The target is a GIY-YIG domain-containing protein.

Target sequence: MQVIYKITYPNGKIYIGQDRTDSINYFGSANNDLIEKDFTKDQKRDFTIRKEIIWESETSSIEELNQMETMFIEKLRSNDPNIGYNRRPKLKYTQKH

Starting minibinder sequence: SIEEIEEEEASKGANKLMKILESLGYDPVGSQDLYDIVDKAMEGKLSKKVVEKWGKKNLKGNPKLIEAAYIFLKDFAKRYEKLMKILKQ

All structures and changes in binding described here are computed predictions, not laboratory measurements.

## Candidate 1

With glutamate in place of Met18 and arginine in place of Gln32, is the binder predicted to bind more strongly than the starting design, our first template?

Result: No, it appears to bind more weakly. In the template, Met18 in helix 1 rests against target Ile62, while Gln32 in helix 2 hydrogen-bonds to target Asn86 and the Arg88 backbone. The candidate cannot be placed reliably, so its contacts are unknown.

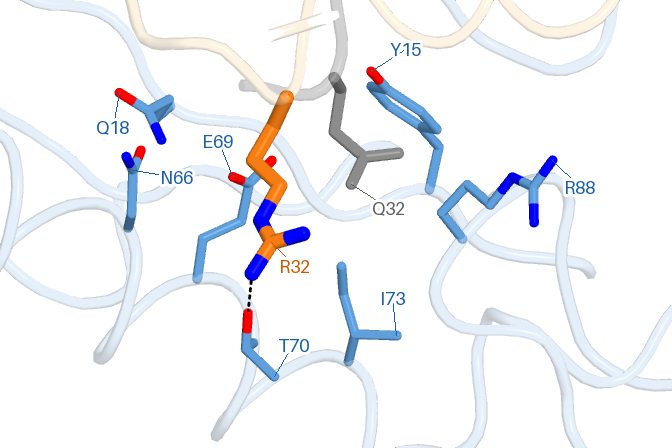
Arginine (orange) in place of Gln32 (gray), with target residues including Glu69, Ile73 and Arg88 in blue. Only one of the repeated predictions is pictured each time, with dashes for its possible hydrogen bonds; the discussion ignores those that don't recur across predictions.

## Candidate 2

Does aspartate in place of Ser31, with isoleucine in place of Asn58, give tighter predicted binding?

Result: No; modelled binding is weaker. Binder Ser31 hydrogen-bonds to target Glu69, whereas binder Asn58 only grazes target Tyr26. Aspartate might repel that glutamate, but with paired mutations and no dependable model of the complex, this remains a guess.

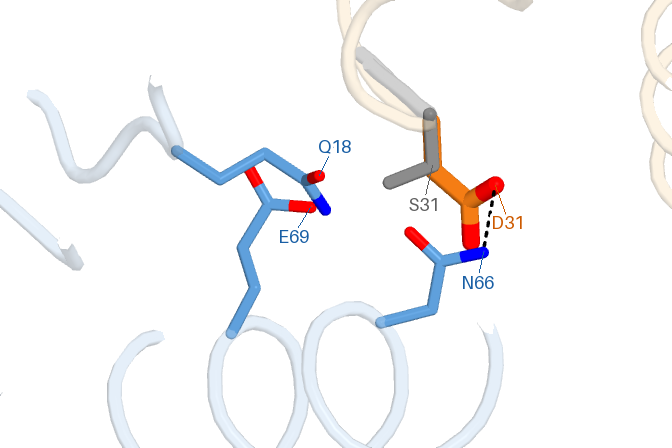
Aspartate in place of Ser31, with target Gln18, Asn66 and Glu69.

## Candidate 3

How do asparagine in place of Asp27 and glycine in place of Pro28 alter recognition of the target?

Result: Predicted recognition improves, and this becomes the template. In this binder loop, Asp27 has no consistent partner, but Asn27 lies against target Arg20 and Thr21 and hydrogen-bonds to the Arg20 backbone. Gly28 trades proline's contact with target Ile62 for a backbone hydrogen bond to target Tyr26. A more flexible loop may settle better here, although some contacts from helices 2 and 3 disappear and neither mutation can be credited alone.

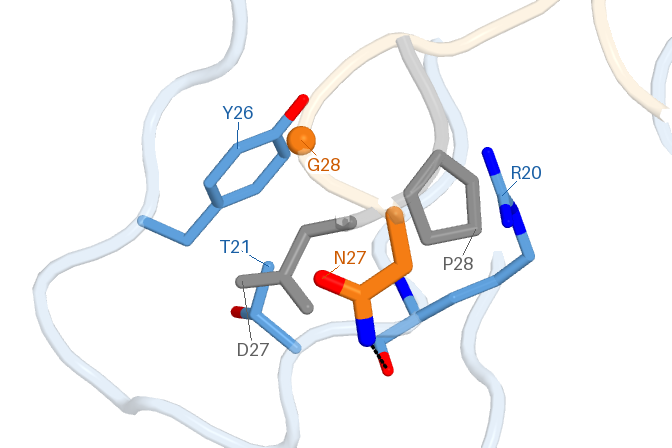
Asparagine and glycine in place of Asp27 and Pro28, with the old binder overlaid on the new pose beside target Arg20, Thr21 and Tyr26.

## Candidate 4

Should leucine in place of both Glu3 and Asp33 be considered a downgrade?

Result: No, it is predicted to be a lateral move, and the template stays. Binder position 3 loses its contact with target Tyr93. Position 33 gives up a hydrogen bond to the target's Ser29 backbone and merely brushes target Gly28. Neither original contact seems essential.

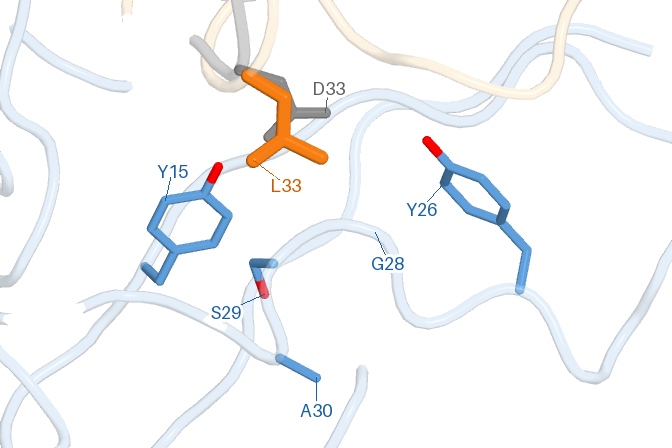
Leucine in place of Asp33, with target Tyr26, Gly28 and Ser29.

## Candidate 5

What is the expected outcome of glycine in place of Lys19 and glutamate in place of Lys57?

Result: Likely comparable to the template, which is retained. Glycine removes the salt bridge from binder Lys19 to target Glu63 and most of the contact with target Ile62, suggesting that these contribute little. Binder position 57, in helix 3, has little contact to lose.

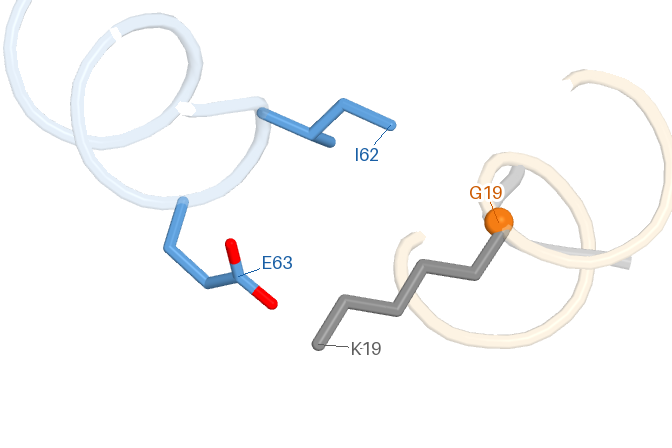
Glycine in place of Lys19, with target Ile62 and Glu63.

## Candidate 6

Is the variant with arginine in place of Met18 predicted to bind more strongly?

Result: No, it appears to bind more weakly. Binder Met18 nestles among target Arg20, Ile62 and Asn66, while arginine only skims the last two. The hydrogen bond from binder Asn15 to target Asn66 also goes. A positive charge probably fits poorly between another arginine and a hydrophobic isoleucine.

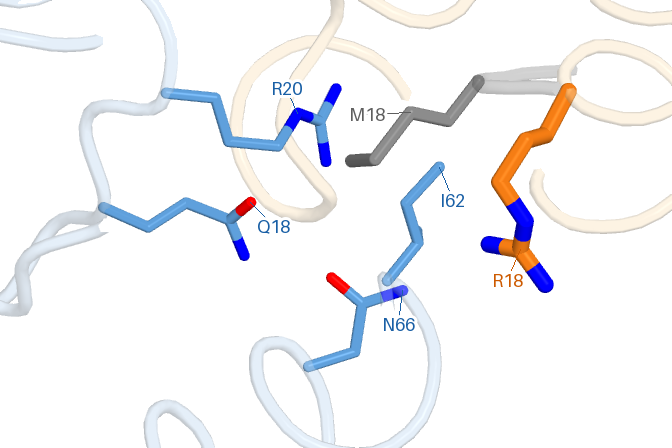
Arginine in place of Met18, with target Gln18, Arg20, Ile62 and Asn66.

## Candidate 7

Does threonine in place of Asn15 tighten predicted binding?

Result: Yes, modelled binding is tighter, and threonine joins the template. Both side chains hydrogen-bond from helix 1 to target Asn66, so the contacts do not explain the gain. The less polar threonine may simply be easier to bury while keeping that bond.

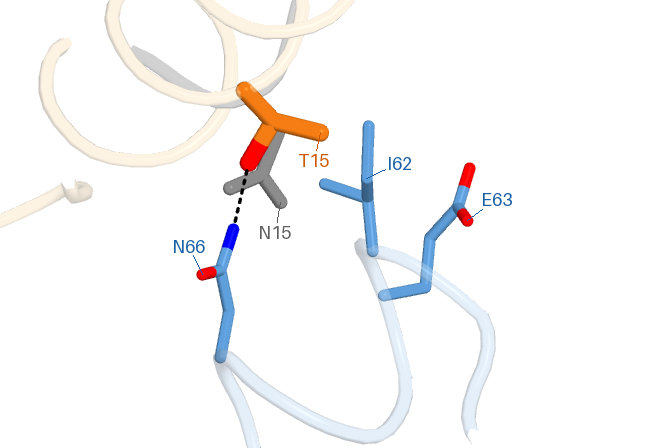
Threonine in place of Asn15, with target Ile62, Glu63 and Asn66.

## Candidate 8

How does glutamate in place of Val29 change the way the binder recognises the target?

Result: Predicted recognition worsens greatly. The backbone of binder Val29 hydrogen-bonds to target Arg20. Glutamate has the same backbone groups, so its charge or shape may unsettle the loop, but the modelled complex is too uncertain to tell.

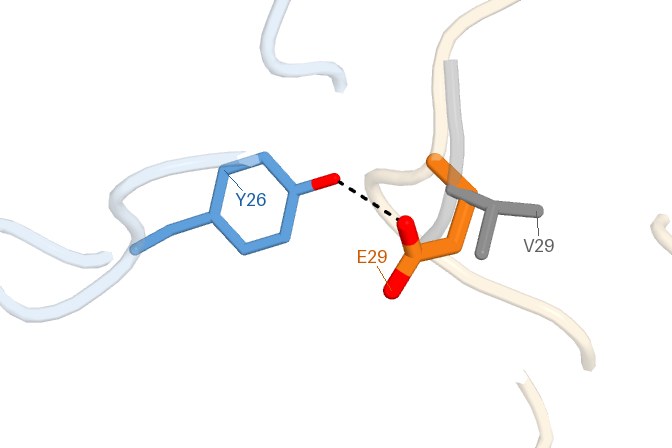
Glutamate in place of Val29, with target Tyr26.

## Candidate 9

Is phenylalanine in place of Met18 a downgrade from the template?

Result: Yes, a large predicted downgrade. The ring still meets target Arg20 and Ile62 but loses Asn66. In the binder loop, Asn27 stops packing against target Arg20, and Val29 loses its hydrogen bond to it. Hydrophobicity alone seems insufficient: a rigid ring may displace neighbours that flexible methionine accommodates.

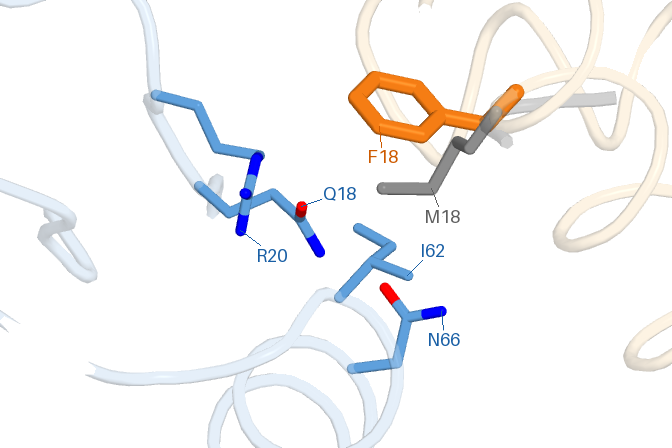
Phenylalanine in place of Met18, with target Gln18, Arg20, Ile62 and Asn66.

## Candidate 10

What should we expect from aspartate in place of Glu7 and leucine in place of Ala10?

Result: Binding is predicted to be impaired. Binder Glu7 forms a salt bridge with target Arg88, touches Pro89 and hydrogen-bonds to the Lys90 backbone; the shorter aspartate pairs with target Lys92 instead. Leucine loses alanine's contact with target Arg88. Side-chain size may govern how helix 1 sits against this target loop, though the two effects cannot be separated.

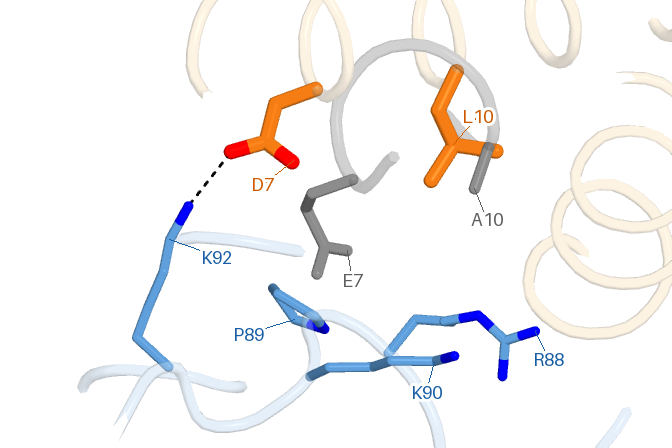
Aspartate and leucine in place of Glu7 and Ala10, with target Arg88, Pro89, Lys90 and Lys92.

## Candidate 11

Is lysine in place of Glu6, with leucine in place of Met42, predicted to strengthen binding?

Result: No, it appears to weaken it. Binder Glu6 forms salt bridges with target Arg88 and Lys90, and lysine keeps neither. Binder Met42 has only a glancing contact with Arg88 to lose. Charge reversal beside a positive loop is the likelier cause, though it is not tested alone.

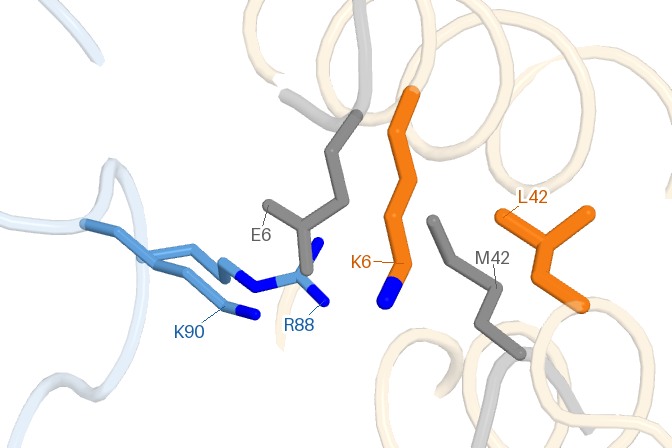
Lysine and leucine in place of Glu6 and Met42, with target Arg88 and Lys90.

## Candidate 12

Do histidine in place of Asp36 and glutamine in place of Lys57 give tighter modelled binding?

Result: No, predicted binding is essentially unchanged, and neither is kept. Binder position 36 scarcely reaches target Arg87 with either side chain, and position 57 loses only faint contacts with target Ser29 and Asn32. Both seem peripheral in this template.

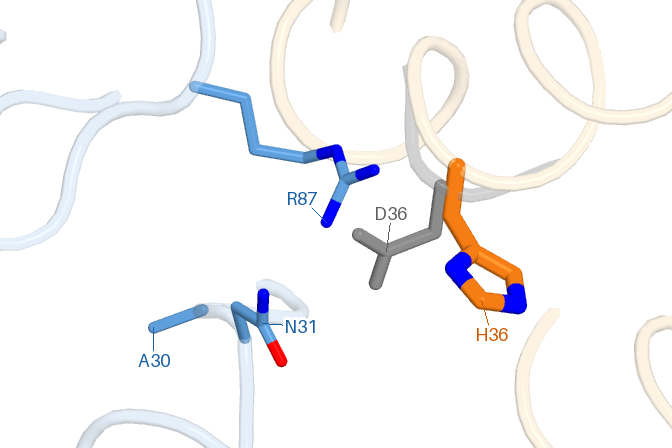
Histidine in place of Asp36, with target Ala30, Asn31 and Arg87.

## Candidate 13

How does phenylalanine in place of Ser11 alter recognition?

Result: Predicted recognition improves, and the mutation is carried forward. Binder Ser11 makes no lasting contact, whereas the ring reaches from helix 1 to Asn66 and Gln67 on the target's helix. Covering that surface probably outweighs the contacts lost at binder Gln32 and Asp33. Even polar residues can offer a ring somewhere to rest.

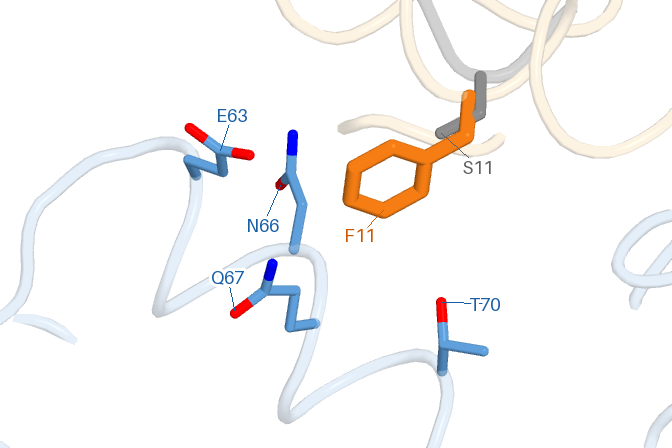
Phenylalanine in place of Ser11, with target Glu63, Asn66, Gln67 and Thr70.

## Candidate 14

Would lysine in place of Phe11, with arginine in place of Ser31, count as a downgrade?

Result: No, the prediction is a lateral move, so the template stands. Lysine loses the ring's contacts, and arginine exchanges a hydrogen bond to target Glu69 for packing against target Asn66. Meanwhile, binder Gln32 gains contact with target Glu69 and Ile73, so gains and losses may cancel.

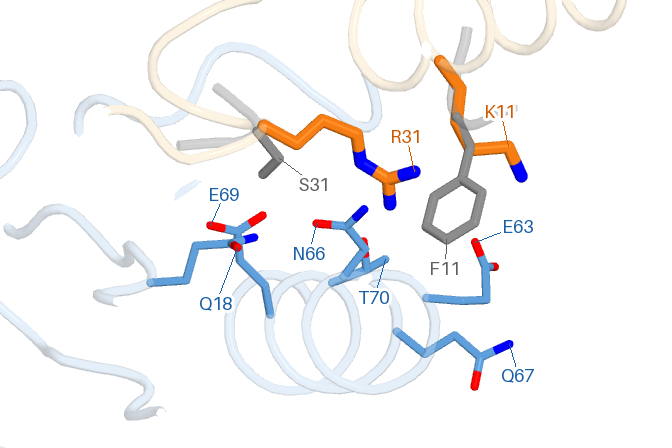
Arginine and lysine in place of Ser31 and Phe11, with target Asn66, Gln67 and Glu69.

## Candidate 15

What outcome is expected for arginine in place of Met18 together with tyrosine in place of Asn27?

Result: Likely impaired relative to the template. Of methionine's target partners, Gln18, Arg20, Ile62 and Asn66, arginine keeps only Gln18. Tyrosine loses asparagine's hydrogen bond to the target's Arg20 backbone. Arginine is already unfavorable here by itself, so tyrosine's share is unclear.

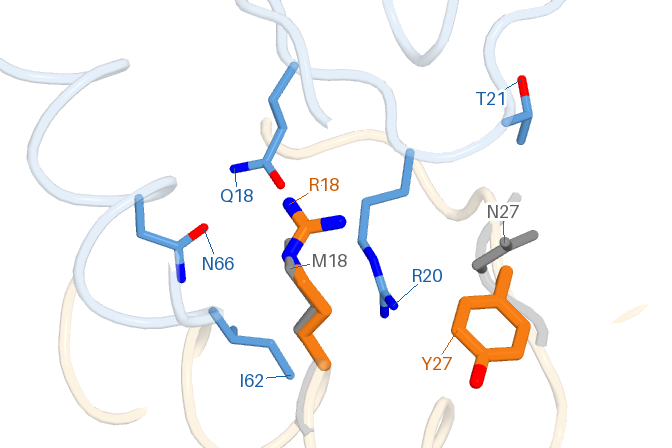
Arginine and tyrosine in place of Met18 and Asn27, with target Gln18, Arg20, Thr21 and Ile62.

## Candidate 16

With glutamate in place of Lys19 and proline in place of Asp33, is the binder predicted to bind more strongly?

Result: Yes, it appears to, and both mutations enter the template. Binder position 19 touches target Ile62 before and after. Proline rests against target Ser29, replacing aspartate's hydrogen bond, and binder Phe11 now also reaches target Glu63. Proline may steady the start of helix 2, but either mutation could be responsible.

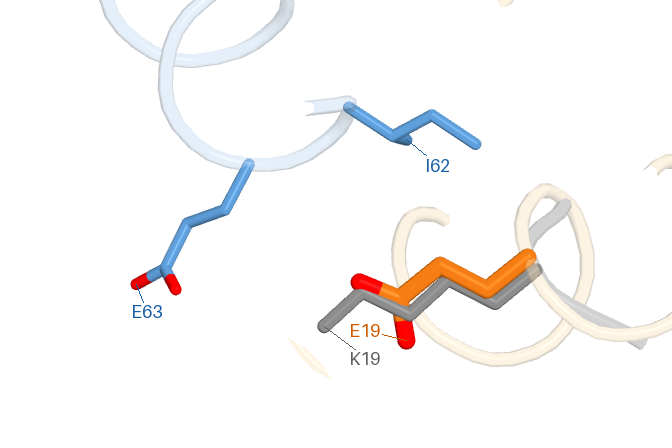
Glutamate in place of Lys19, with target Ile62 and Glu63.

## Candidate 17

Does leucine in place of Glu9, with glutamine in place of Met18, tighten predicted binding?

Result: No; computed binding is far weaker. Binder position 9 has no stable partner either way. Glutamine stays against target Arg20 and Ile62 and even hydrogen-bonds to target Gln18 and Asn66. Those bonds may not repay the cost of burying a polar amide, and binder Glu6, Ala10 and Asn27 lose contacts too.

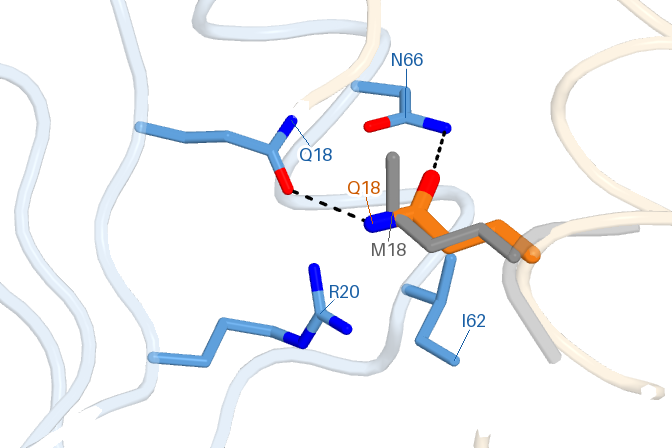
Glutamine in place of Met18, with target Gln18, Arg20, Ile62 and Asn66.

## Candidate 18

How do aspartate in place of Glu6 and valine in place of the binder's Gly28 affect recognition?

Result: Predicted recognition worsens sharply. Position 6 switches its salt bridge from target Lys90 to Arg88. Valine hardly reaches target Arg20, which loses both its backbone hydrogen bond with binder Asn27 and its packing with binder Met18. A branched residue may distort a loop shape that glycine allows, although aspartate could also contribute.

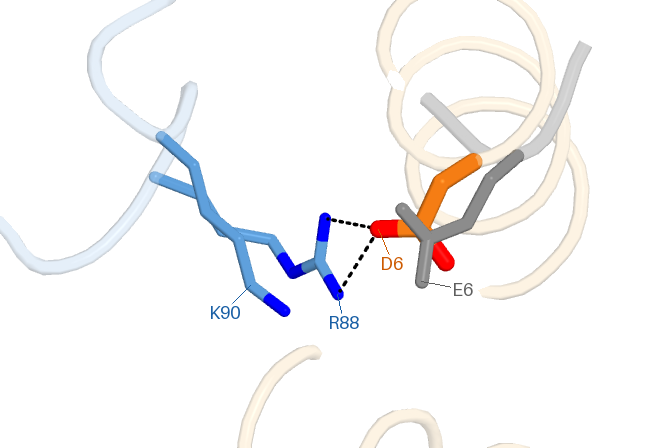
Aspartate in place of Glu6, with target Arg88 and Lys90.

## Candidate 19

Should arginine in place of Lys56 be considered a downgrade?

Result: No, it is predicted to be essentially a lateral move, and it is not adopted. Neither side chain at this helix 3 position engages the target consistently, and the charge stays the same.

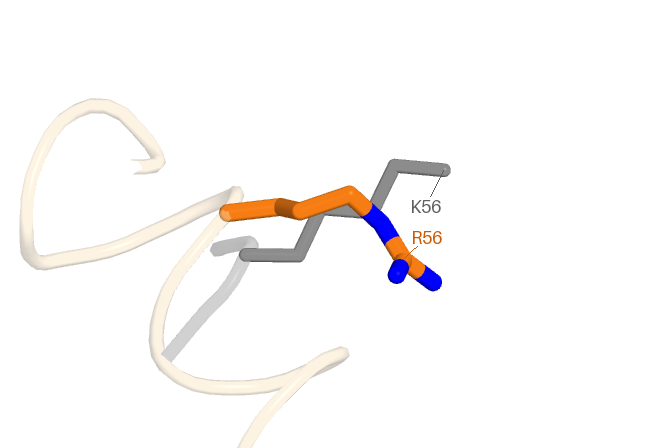
Arginine in place of Lys56, with no target residue close enough to draw.

## What the predictions favor

The best design is candidate 16, predicted to bind far better than the start, with a confidently modelled interface. It carries the new residues Phe11, Thr15, Glu19, Asn27, Gly28 and Pro33.

Final sequence: SIEEIEEEEAFKGATKLMEILESLGYNGVGSQPLYDIVDKAMEGKLSKKVVEKWGKKNLKGNPKLIEAAYIFLKDFAKRYEKLMKILKQ

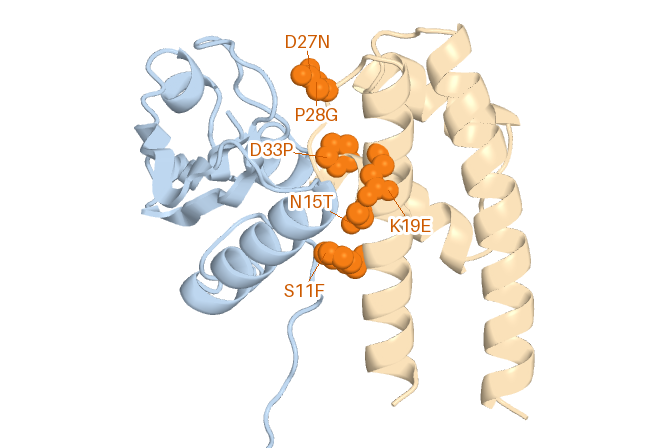
The final complex, with the target pale blue, the binder pale orange and side chains that differ from the start as orange spheres.

Against the target's positive loop from Arg87 to Lys90, the predictions favor an acidic binder surface. Binder Glu6, Glu7, Asp36 and Asp39 supply salt bridges, though Asp36 seems replaceable, while the small Ala10 and aromatic Tyr35 lie against target Arg88.

Facing the target helix around Ile62 and Asn66, they favor phenylalanine at binder position 11, threonine at 15 and flexible, nonpolar methionine at 18. Beside target Arg20 and Thr21, they favor a binder loop of Asn27, Gly28 and Val29, held by hydrogen bonds involving the backbones. Binder Glu19 and Pro33 are favored as a pair.

The predictions argue most consistently against replacing binder Met18: every candidate with a charged, polar or aromatic residue there fares worse. They also disfavor glutamate at binder position 29 and, on the evidence of paired mutations, bulkier residues at 10, 27 or 28, shorter acids at 6 or 7, and a positive charge at 6.